# Substitutions in a minibinder against the HTH-type transcriptional regulator ImmR

The target is the HTH-type transcriptional regulator ImmR from Oscillospiraceae.

Target sequence: MFDFGNHLRMLREKHGISQDELGRQVGRVGSVISNYENNLKVPTLDVLITMANIYGVSLDYLVGFDKKDQIFLNDLTDGQRELVHRLIKELKQSTRPKGGGLSKDQQEIINLVMKEFSK

Starting binder sequence: MINFNDKEEIPPVDVYRDALIYYLIARRIKKKGKKLTEEDREVGRYLIRQLEKILKKNGYDEAYEEILQLIKKLLQ

Structure prediction before any mutation:
């Protein structure tokens, strides 16, 4: 699982500035920066763009989309992507019997997804 | 990354990050002149519901409201 707050902290520490200094540069107090880094609050897009400019990185890299520590849909094999889309479709089409439980189709898709990702 | 773990609530930070990543991908697709697939739009609607749930449960938050409105605008 990607730890967004820790990623932001590591980038700040790599860049060599304090939470207070980053706060001044993005228009926030240092305690708000600490809250971002501890996953207690999330930055607005404006703050994220400013951070990306300060660090000289893309916004994609700042949010972890650039594949340093995570699997994204674009990084999945075609087979894995298809399984994800089928799972989404089944969950969205949930006409679950009253009382709950997974349909045979839903259980089969979940089993296929778990098998594919357990390598 | 889309998280399909449906037993427990997904942490709000993870929902926010997934929504932000979704928005960036979908915006890039539309910038290239391509249309979102129906599956792509369904993912967006799912994220909208999760963001609305977070805002209802935890109250107003500028960042969650911002990404919610961006995705809504993207999907019309």
């Amino acid at each position: 699982m990607f730890d967004f707050g820790n990623h932001l902290r590591m980038l700040r520490e790599k860049h060599g500035i304090s939470q207070d200094e980053l706060g001044r540069q993005v228009g926030r107090v240092g305690s708000v920066i600490s809250n971002y880094e501890n996953n207690l609050k999330v930055p607005t897009l404006d703050v994220l763009i400013t951070m990306a400019n300060i660090y000289g990185v893309s916004l994609d890299y700042l949010v972890g989309f650039d594949k340093k520590d995570q699997i994204f849909l674009n990084d999945l094999t075609d087979g894995q992507r298809e399984l994800v889309h089928r799972l989404i479709k089944e969950l969205k089409q949930s006409t679950r019997p009253k009382g709950g439980g997974l349909s045979k189709d839903q259980q089969e898709i979940i089993n296929l997804v778990m098998k594919e990702f357990s390598k | 990354m889309i998280n399909f773990n449906d037993k427990e609530e997904i942490p709000p930070v993870d929902v926010y990050r997934d929504a932000l990543i979704y928005y960036l991908i979908a915006r890039r697709i539309k910038k290239k002149g391509k249309k979102l697939t129906e599956e792509d739009r369904e993912v967006g609607r799912y994220l909208i519901r999760q963001l609305e749930k977070i805002l209802k449960k935890n109250g107003y938050d500028e960042a969650y409201e911002e990404i919610l409105q961006l995705i809504k605008k993207l999907l019309q």

All structures and outcomes described here are computational predictions, and none is an experimental measurement.

## 1. p.Asp61Leu

Applied to the starting binder, p.Asp61Leu yields a looser predicted binder. It replaces an acidic loop residue with a hydrophobic one. Neither design can be placed on the target with confidence, so no contact explains the decline, and Asp61 stays.

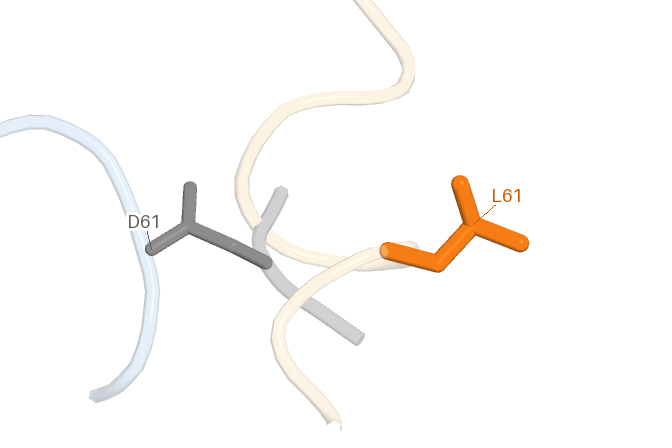
The p.Asp61Leu site has no target residue close enough to draw; close-ups show old side chains in gray, new ones in orange and target residues in blue. Throughout, dashed lines are the polar contacts of just the one model drawn; the description keeps to bonds found in a majority of the models.

## 2. p.Arg17Ser

With p.Arg17Ser, predicted affinity falls. A long, positive side chain in the binder's first helix becomes short and polar. The binding mode remains uncertain, leaving the cause unknown, and the substitution is dropped.

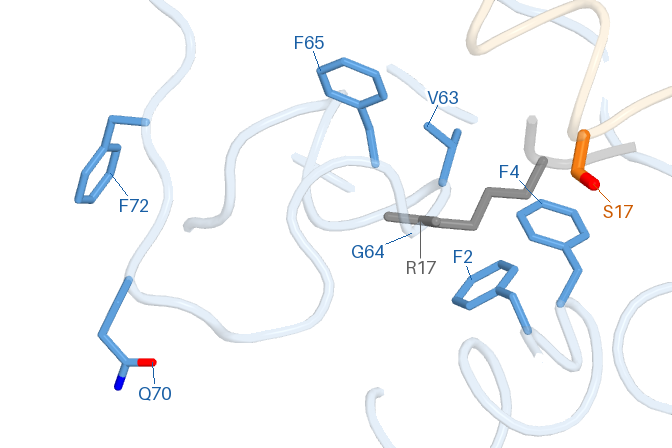
The p.Arg17Ser site, with target residues including Phe2, Phe4, Val63 and Phe65.

## 3. p.Glu42Arg

The variant carrying p.Glu42Arg is predicted to roughly match the starting binder. Reversing this charge in the second helix leaves the complex as poorly defined as before, and Glu42 is retained.

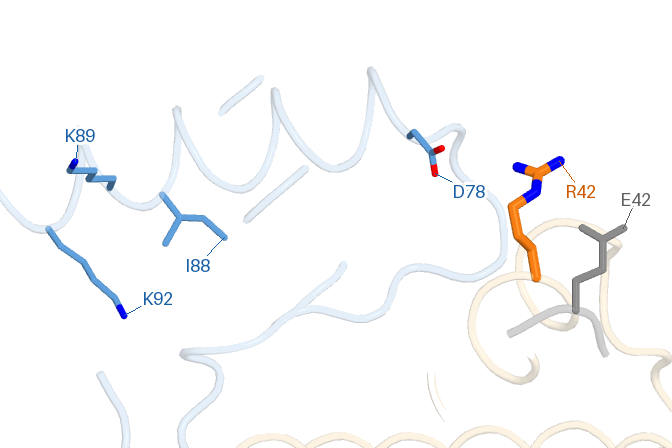
The p.Glu42Arg site, with target Asp78, Ile88, Lys89 and Lys92.

## 4. p.Arg17Ala

Bearing p.Arg17Ala, the binder is expected to bind less strongly. Alanine suits a helix but offers little surface to a partner. There are still no reliable contacts to interpret, although two small replacements for the binder's Arg17 have now fared worse than arginine.

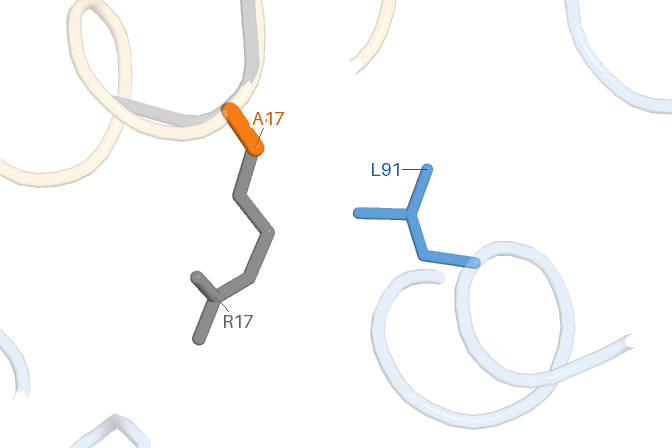
The p.Arg17Ala site, with target Leu91.

## 5. p.Arg17Asn and p.Arg49Gly

Together, p.Arg17Asn and p.Arg49Gly yield a looser predicted binder. They remove a positive charge from each of the first two helices and introduce residues that generally favor helices less than arginine does. No dependable pose emerges, and the effects cannot be separated. Both are discarded.

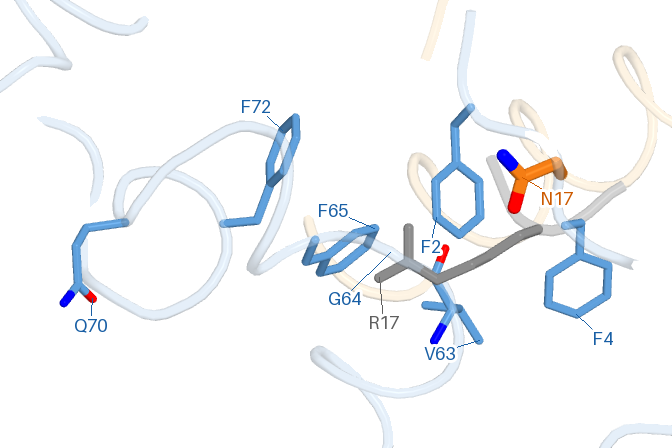
The p.Arg17Asn site, with target residues including Phe2, Phe4, Val63 and Phe65.

## 6. p.Tyr64Lys

With p.Tyr64Lys, computed affinity falls. An aromatic ring in the binder's third helix gives way to a flexible, charged chain. Neither design docks convincingly, so the loss cannot be traced to a contact. Tyr64 stays.

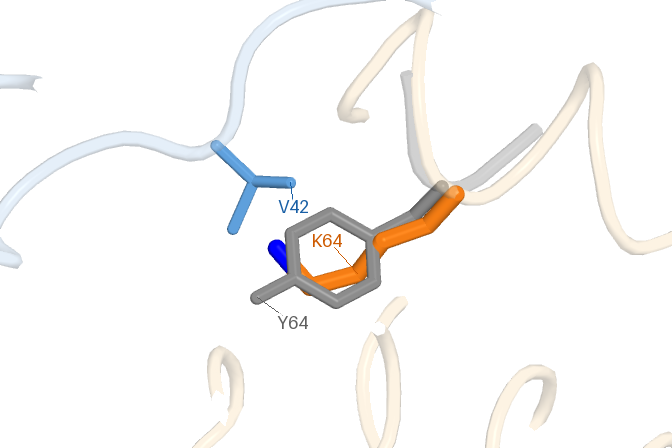
The p.Tyr64Lys site, with target Val42.

## 7. p.Asp61Gly

The p.Asp61Gly variant is predicted to underperform the starting binder, again without a settled pose. Both leucine and glycine fare worse than aspartate in this loop, which may reflect a role in the binder's own structure. The starting sequence remains the best design so far.

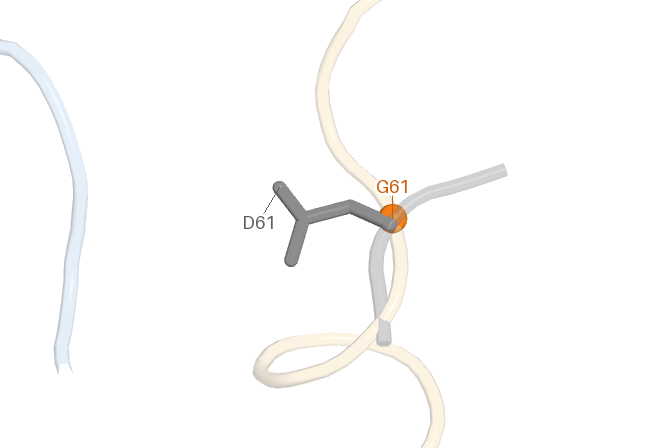
The p.Asp61Gly site, with no target residue near enough to draw.

## 8. p.Arg17Ile and p.Ile21Lys

Bearing p.Arg17Ile and p.Ile21Lys, the binder is predicted to bind more strongly, and a well-defined complex appears. The two positions lie one turn apart on the first helix. Ile17 packs against target Phe2 and Phe4, while Lys21 lies against target Val63, Gly64 and Phe65.

Isoleucine plausibly suits the aromatic patch better than the charged, polar or small residues tried earlier. Lysine can pack through its hydrocarbon stem while leaving its charge exposed to water. Neither substitution can be credited alone, and both are carried forward.

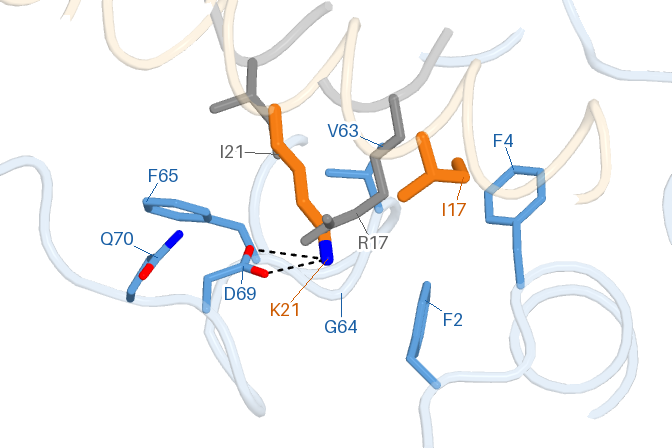
The p.Arg17Ile and p.Ile21Lys sites, with target residues including Phe2, Phe4, Val63, Gly64 and Phe65.

## 9. p.Ile25Val

Applied to the best design so far, p.Ile25Val yields a tighter predicted binder. This first-helix residue loses a methyl group but still rests against target Phe65. The binder shifts, and its Glu66 gains contact with target Thr44. The smaller side chain may allow a better seating of the whole binder. Val25 is kept.

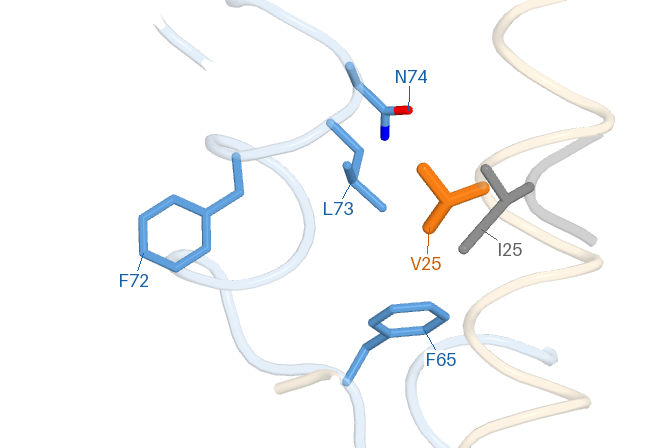
The p.Ile25Val site, with target Phe65, Phe72, Leu73 and Asn74.

## 10. p.Tyr16Leu and p.Leu24Thr

With p.Tyr16Leu and p.Leu24Thr, predicted affinity falls sharply, and the pose is no longer reliable. In the best design so far, Tyr16 packs against target Val42, Pro43 and Leu48 and hydrogen-bonds to the backbone of Pro43. Farther along the first helix, Leu24 meets target Leu59.

Leucine's side chain cannot make that hydrogen bond, and threonine is shorter and more polar than the leucine it replaces. Either change could account for the loss, and neither is kept.

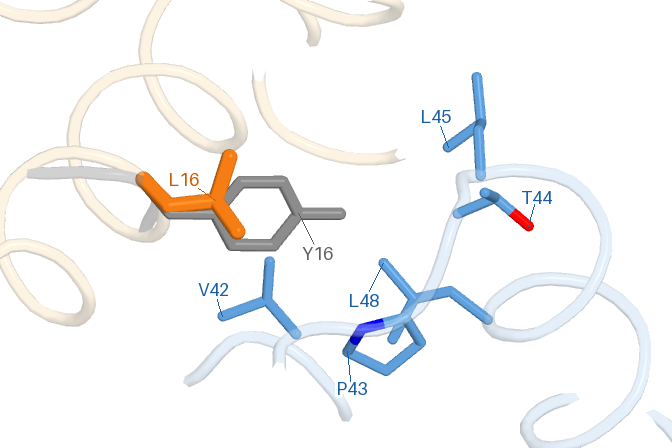
The p.Tyr16Leu site, laid onto the earlier design's pose, with target Val42, Pro43, Thr44, Leu45 and Leu48.

## 11. p.Ala63Gly

The variant carrying p.Ala63Gly is predicted to outperform the best design so far by a wide margin. Ala63, in the third helix, packs against target Val42 and Thr44, whereas glycine only grazes the loop from Val42 to Thr44.

Contacts also change along the first helix. Binder Tyr16 gains target Phe4, and binder Leu20 takes over from Tyr16 against target Leu48. Binder Val13 loses target Val42, and binder Lys21 loses target Gly64. Glycine usually destabilizes a helix, but removing the methyl group here may relieve crowding against the target loop and let the other side chains settle. Gly63 is carried forward.

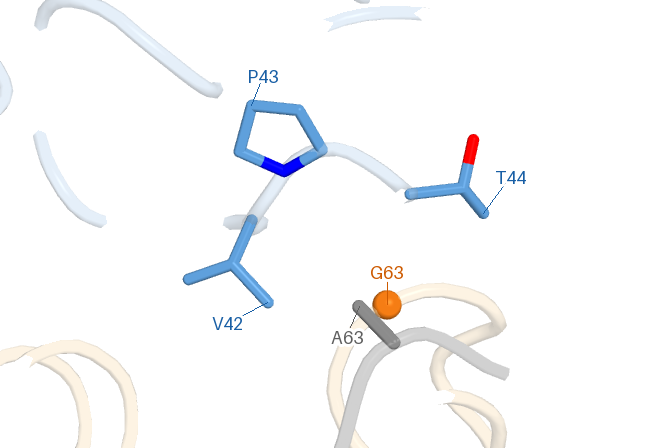
The p.Ala63Gly site, with target Val42, Pro43 and Thr44.

## 12. p.Ile29Val

Bearing p.Ile29Val, the binder has essentially unchanged predicted affinity. Ile29, in the first helix, makes no consistent contact with the target, and valine merely brushes target Arg81 in a shifted pose. The position appears peripheral, and Ile29 stays.

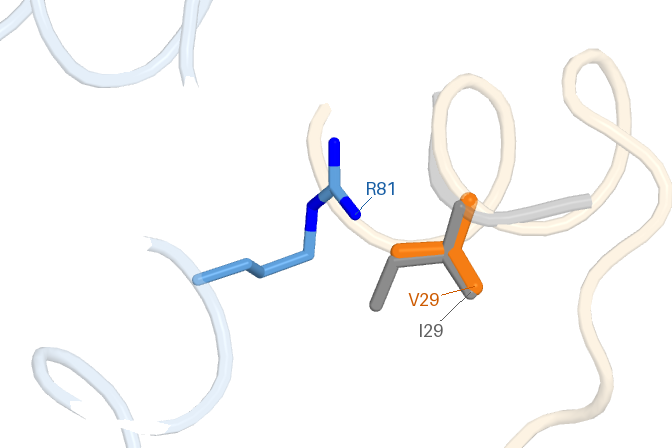
The p.Ile29Val site, with target Arg81.

## 13. p.Tyr23Phe and p.Glu62Phe

Together, p.Tyr23Phe and p.Glu62Phe yield a much looser predicted binder with no dependable pose. Before the change, Tyr23 in the first helix makes only glancing contact with target Leu45. Glu62 in the third helix forms a salt bridge with target Arg28 and packs against target Thr44.

The first substitution removes only a hydroxyl group, while the second replaces a paired charge with a bulky, neutral ring. Position 62 is the likelier cause, although this variant alone cannot establish that. Both are discarded.

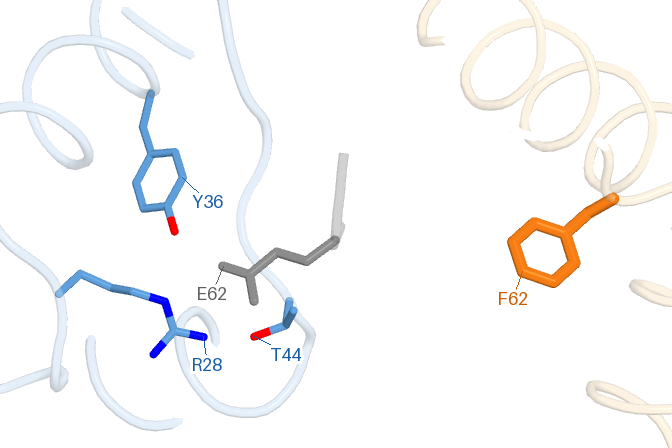
The p.Glu62Phe site, laid onto the earlier design's pose, with target Arg28, Tyr36 and Thr44.

## 14. p.Met1Ser

With p.Met1Ser, computed affinity stays about where it was. Met1, at the binder's amino terminus, has no lasting contact with the target. Ser1 forms a backbone hydrogen bond to target Lys89, but such a bond at a probably mobile chain end may be worth little. Met1 is retained.

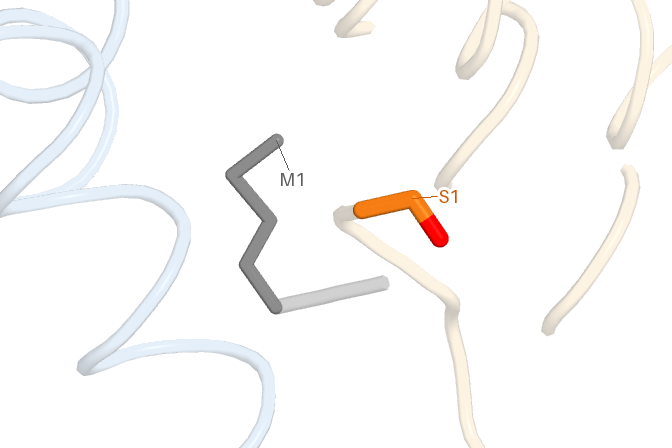
The p.Met1Ser site, with no target residue within drawing range.

## 15. p.Glu66Ile

The p.Glu66Ile variant is predicted to underperform the best design so far. Glu66, in the third helix, packs against target Thr44 and Leu45 and hydrogen-bonds to the backbone of Leu45, although it lies close to the like charge of target Asp46. Isoleucine keeps only the Thr44 contact, while binder Leu70 gains contact with target Leu45.

Losing the hydrogen bond seems to cost more than the added packing and the removal of charge repulsion can repay. The substitution is dropped.

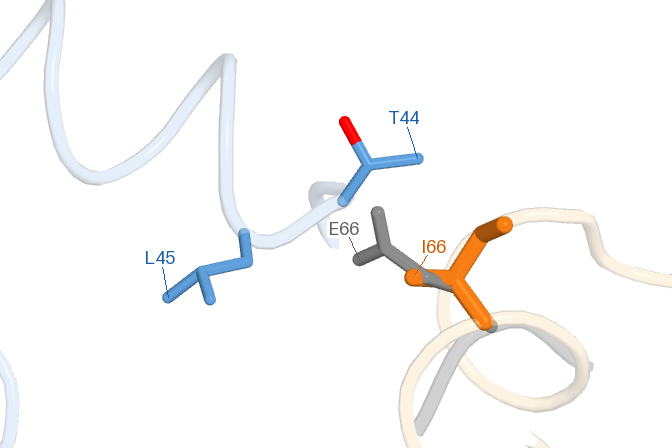
The p.Glu66Ile site, with target Thr44 and Leu45.

## 16. p.Tyr16Met

Bearing p.Tyr16Met, the binder is predicted to bind far less strongly. Tyr16 packs against target Phe4, Val42 and Pro43 and hydrogen-bonds to the Pro43 backbone. Methionine retains only the Val42 contact. The pose shifts, and binder Leu20 loses target Val63.

This single substitution shows how much the modelled complex depends on Tyr16, which is kept. Like leucine in variant 10, methionine lacks both the ring and the hydroxyl, suggesting that hydrophobicity alone is insufficient here.

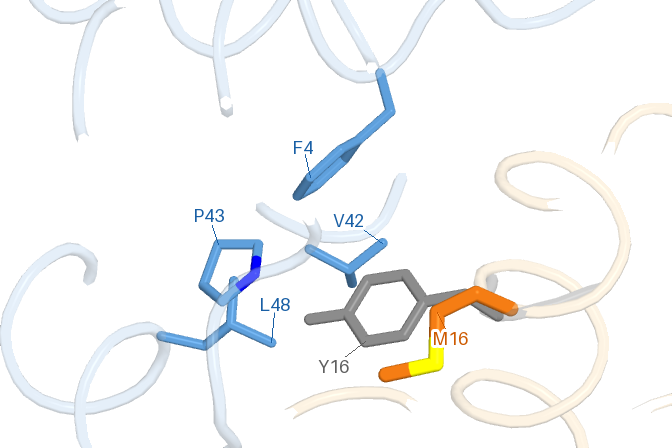
The p.Tyr16Met site, with target Phe4, Val42, Pro43 and Leu48.

## 17. p.Ile17Trp and p.Leu20Met

Combined, p.Ile17Trp and p.Leu20Met yield a looser predicted binder. Ile17 contacts target Phe2, Phe4 and Val63; tryptophan gives up Phe2 and reaches target Pro43 and Leu48. One turn along the helix, methionine keeps Leu20's contact with target Leu48 but exchanges target Val63 for Leu45.

The binder moves, and its Val13 and Tyr16 both lose target Phe4. The larger ring or the longer chain may displace neighbors that already fit well, but their effects are not separable. Neither substitution is kept.

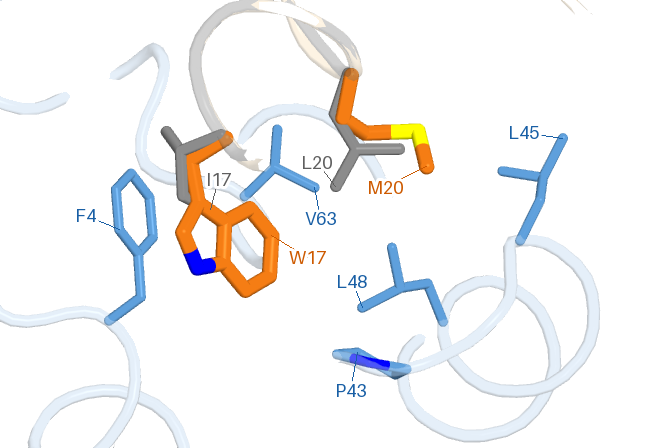
The p.Ile17Trp and p.Leu20Met sites, with target Phe4, Pro43, Leu45, Leu48 and Val63.

## 18. p.Tyr23Phe

With p.Tyr23Phe alone, predicted affinity is about the same. The pose shifts, but either ring only skims target Leu45, so the hydroxyl appears dispensable. This points to p.Glu62Phe as the main source of the loss in variant 13. Tyr23 stays, since phenylalanine offers no advantage.

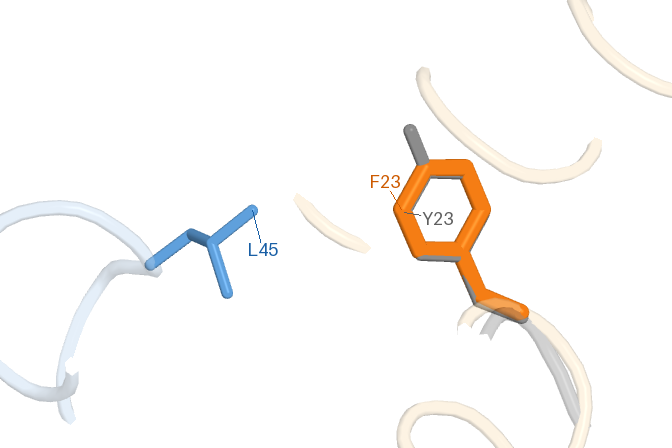
The p.Tyr23Phe site, with target Leu45.

## 19. p.Glu66Asp

The variant carrying p.Glu66Asp is predicted to outperform the best design so far. Aspartate, one methylene shorter than glutamate, preserves the packing on target Thr44 and the hydrogen bond to the target's Leu45 backbone. It no longer packs against Leu45, which binder Leu70 now contacts, and the close approach to target Asp46 disappears.

Isoleucine in variant 15 also relieves the repulsion and brings in Leu70, but sacrifices the hydrogen bond. Aspartate probably succeeds by achieving all three, and it is kept.

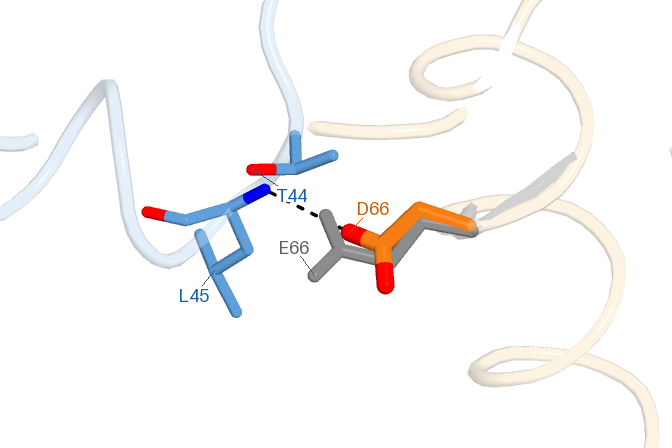
The p.Glu66Asp site, with target Thr44 and Leu45.

## The resulting design

The best design overall is variant 19, which carries p.Arg17Ile, p.Ile21Lys, p.Ile25Val, p.Ala63Gly and p.Glu66Asp. It is predicted to bind far more strongly than the starting binder, through a confidently modelled interface.

Final binder sequence: MINFNDKEEIPPVDVYIDALKYYLVARRIKKKGKKLTEEDREVGRYLIRQLEKILKKNGYDEGYEDILQLIKKLLQ

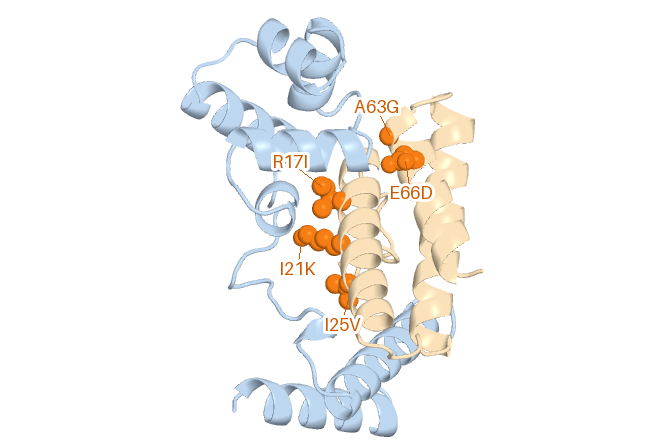
The final complex, with the target in pale blue, the binder in pale orange and side chains that differ from the start as orange spheres.

## What the target asks of a binder

The predictions favor a first helix that covers the target's hydrophobic surface with closely fitted side chains. Binder Tyr16 has the clearest support, packing on target Phe4, Val42 and Pro43 and hydrogen-bonding to the Pro43 backbone. Medium-sized aliphatic residues accompany it: Ile17 against target Phe2 and Phe4, Leu20 against target Leu48 and Val63, and Leu24 against target Leu59. Binder Lys21 lies on target Val63 and Phe65, and valine is preferred to isoleucine at 25. Binder Val13, on target Phe4 and Asn39, and binder Arg28, paired with target Asp60, also make contacts but are not tested by substitution.

On the third helix, the predictions favor glutamate at 62 to pair with target Arg28, glycine at 63 beside the target's Val42 to Thr44 loop, and aspartate at 66 to hydrogen-bond to the target's Leu45 backbone. Binder Tyr64 and Leu70 add packing on target Val42 and Leu45, respectively.

The changes to avoid are aliphatic replacements for Tyr16, small or polar residues at 17, the tryptophan and methionine pair at 17 and 20, and hydrophobic replacements for the acids at 62 and 66. The conservative changes at 23 and 29, and serine at position 1, make little predicted difference.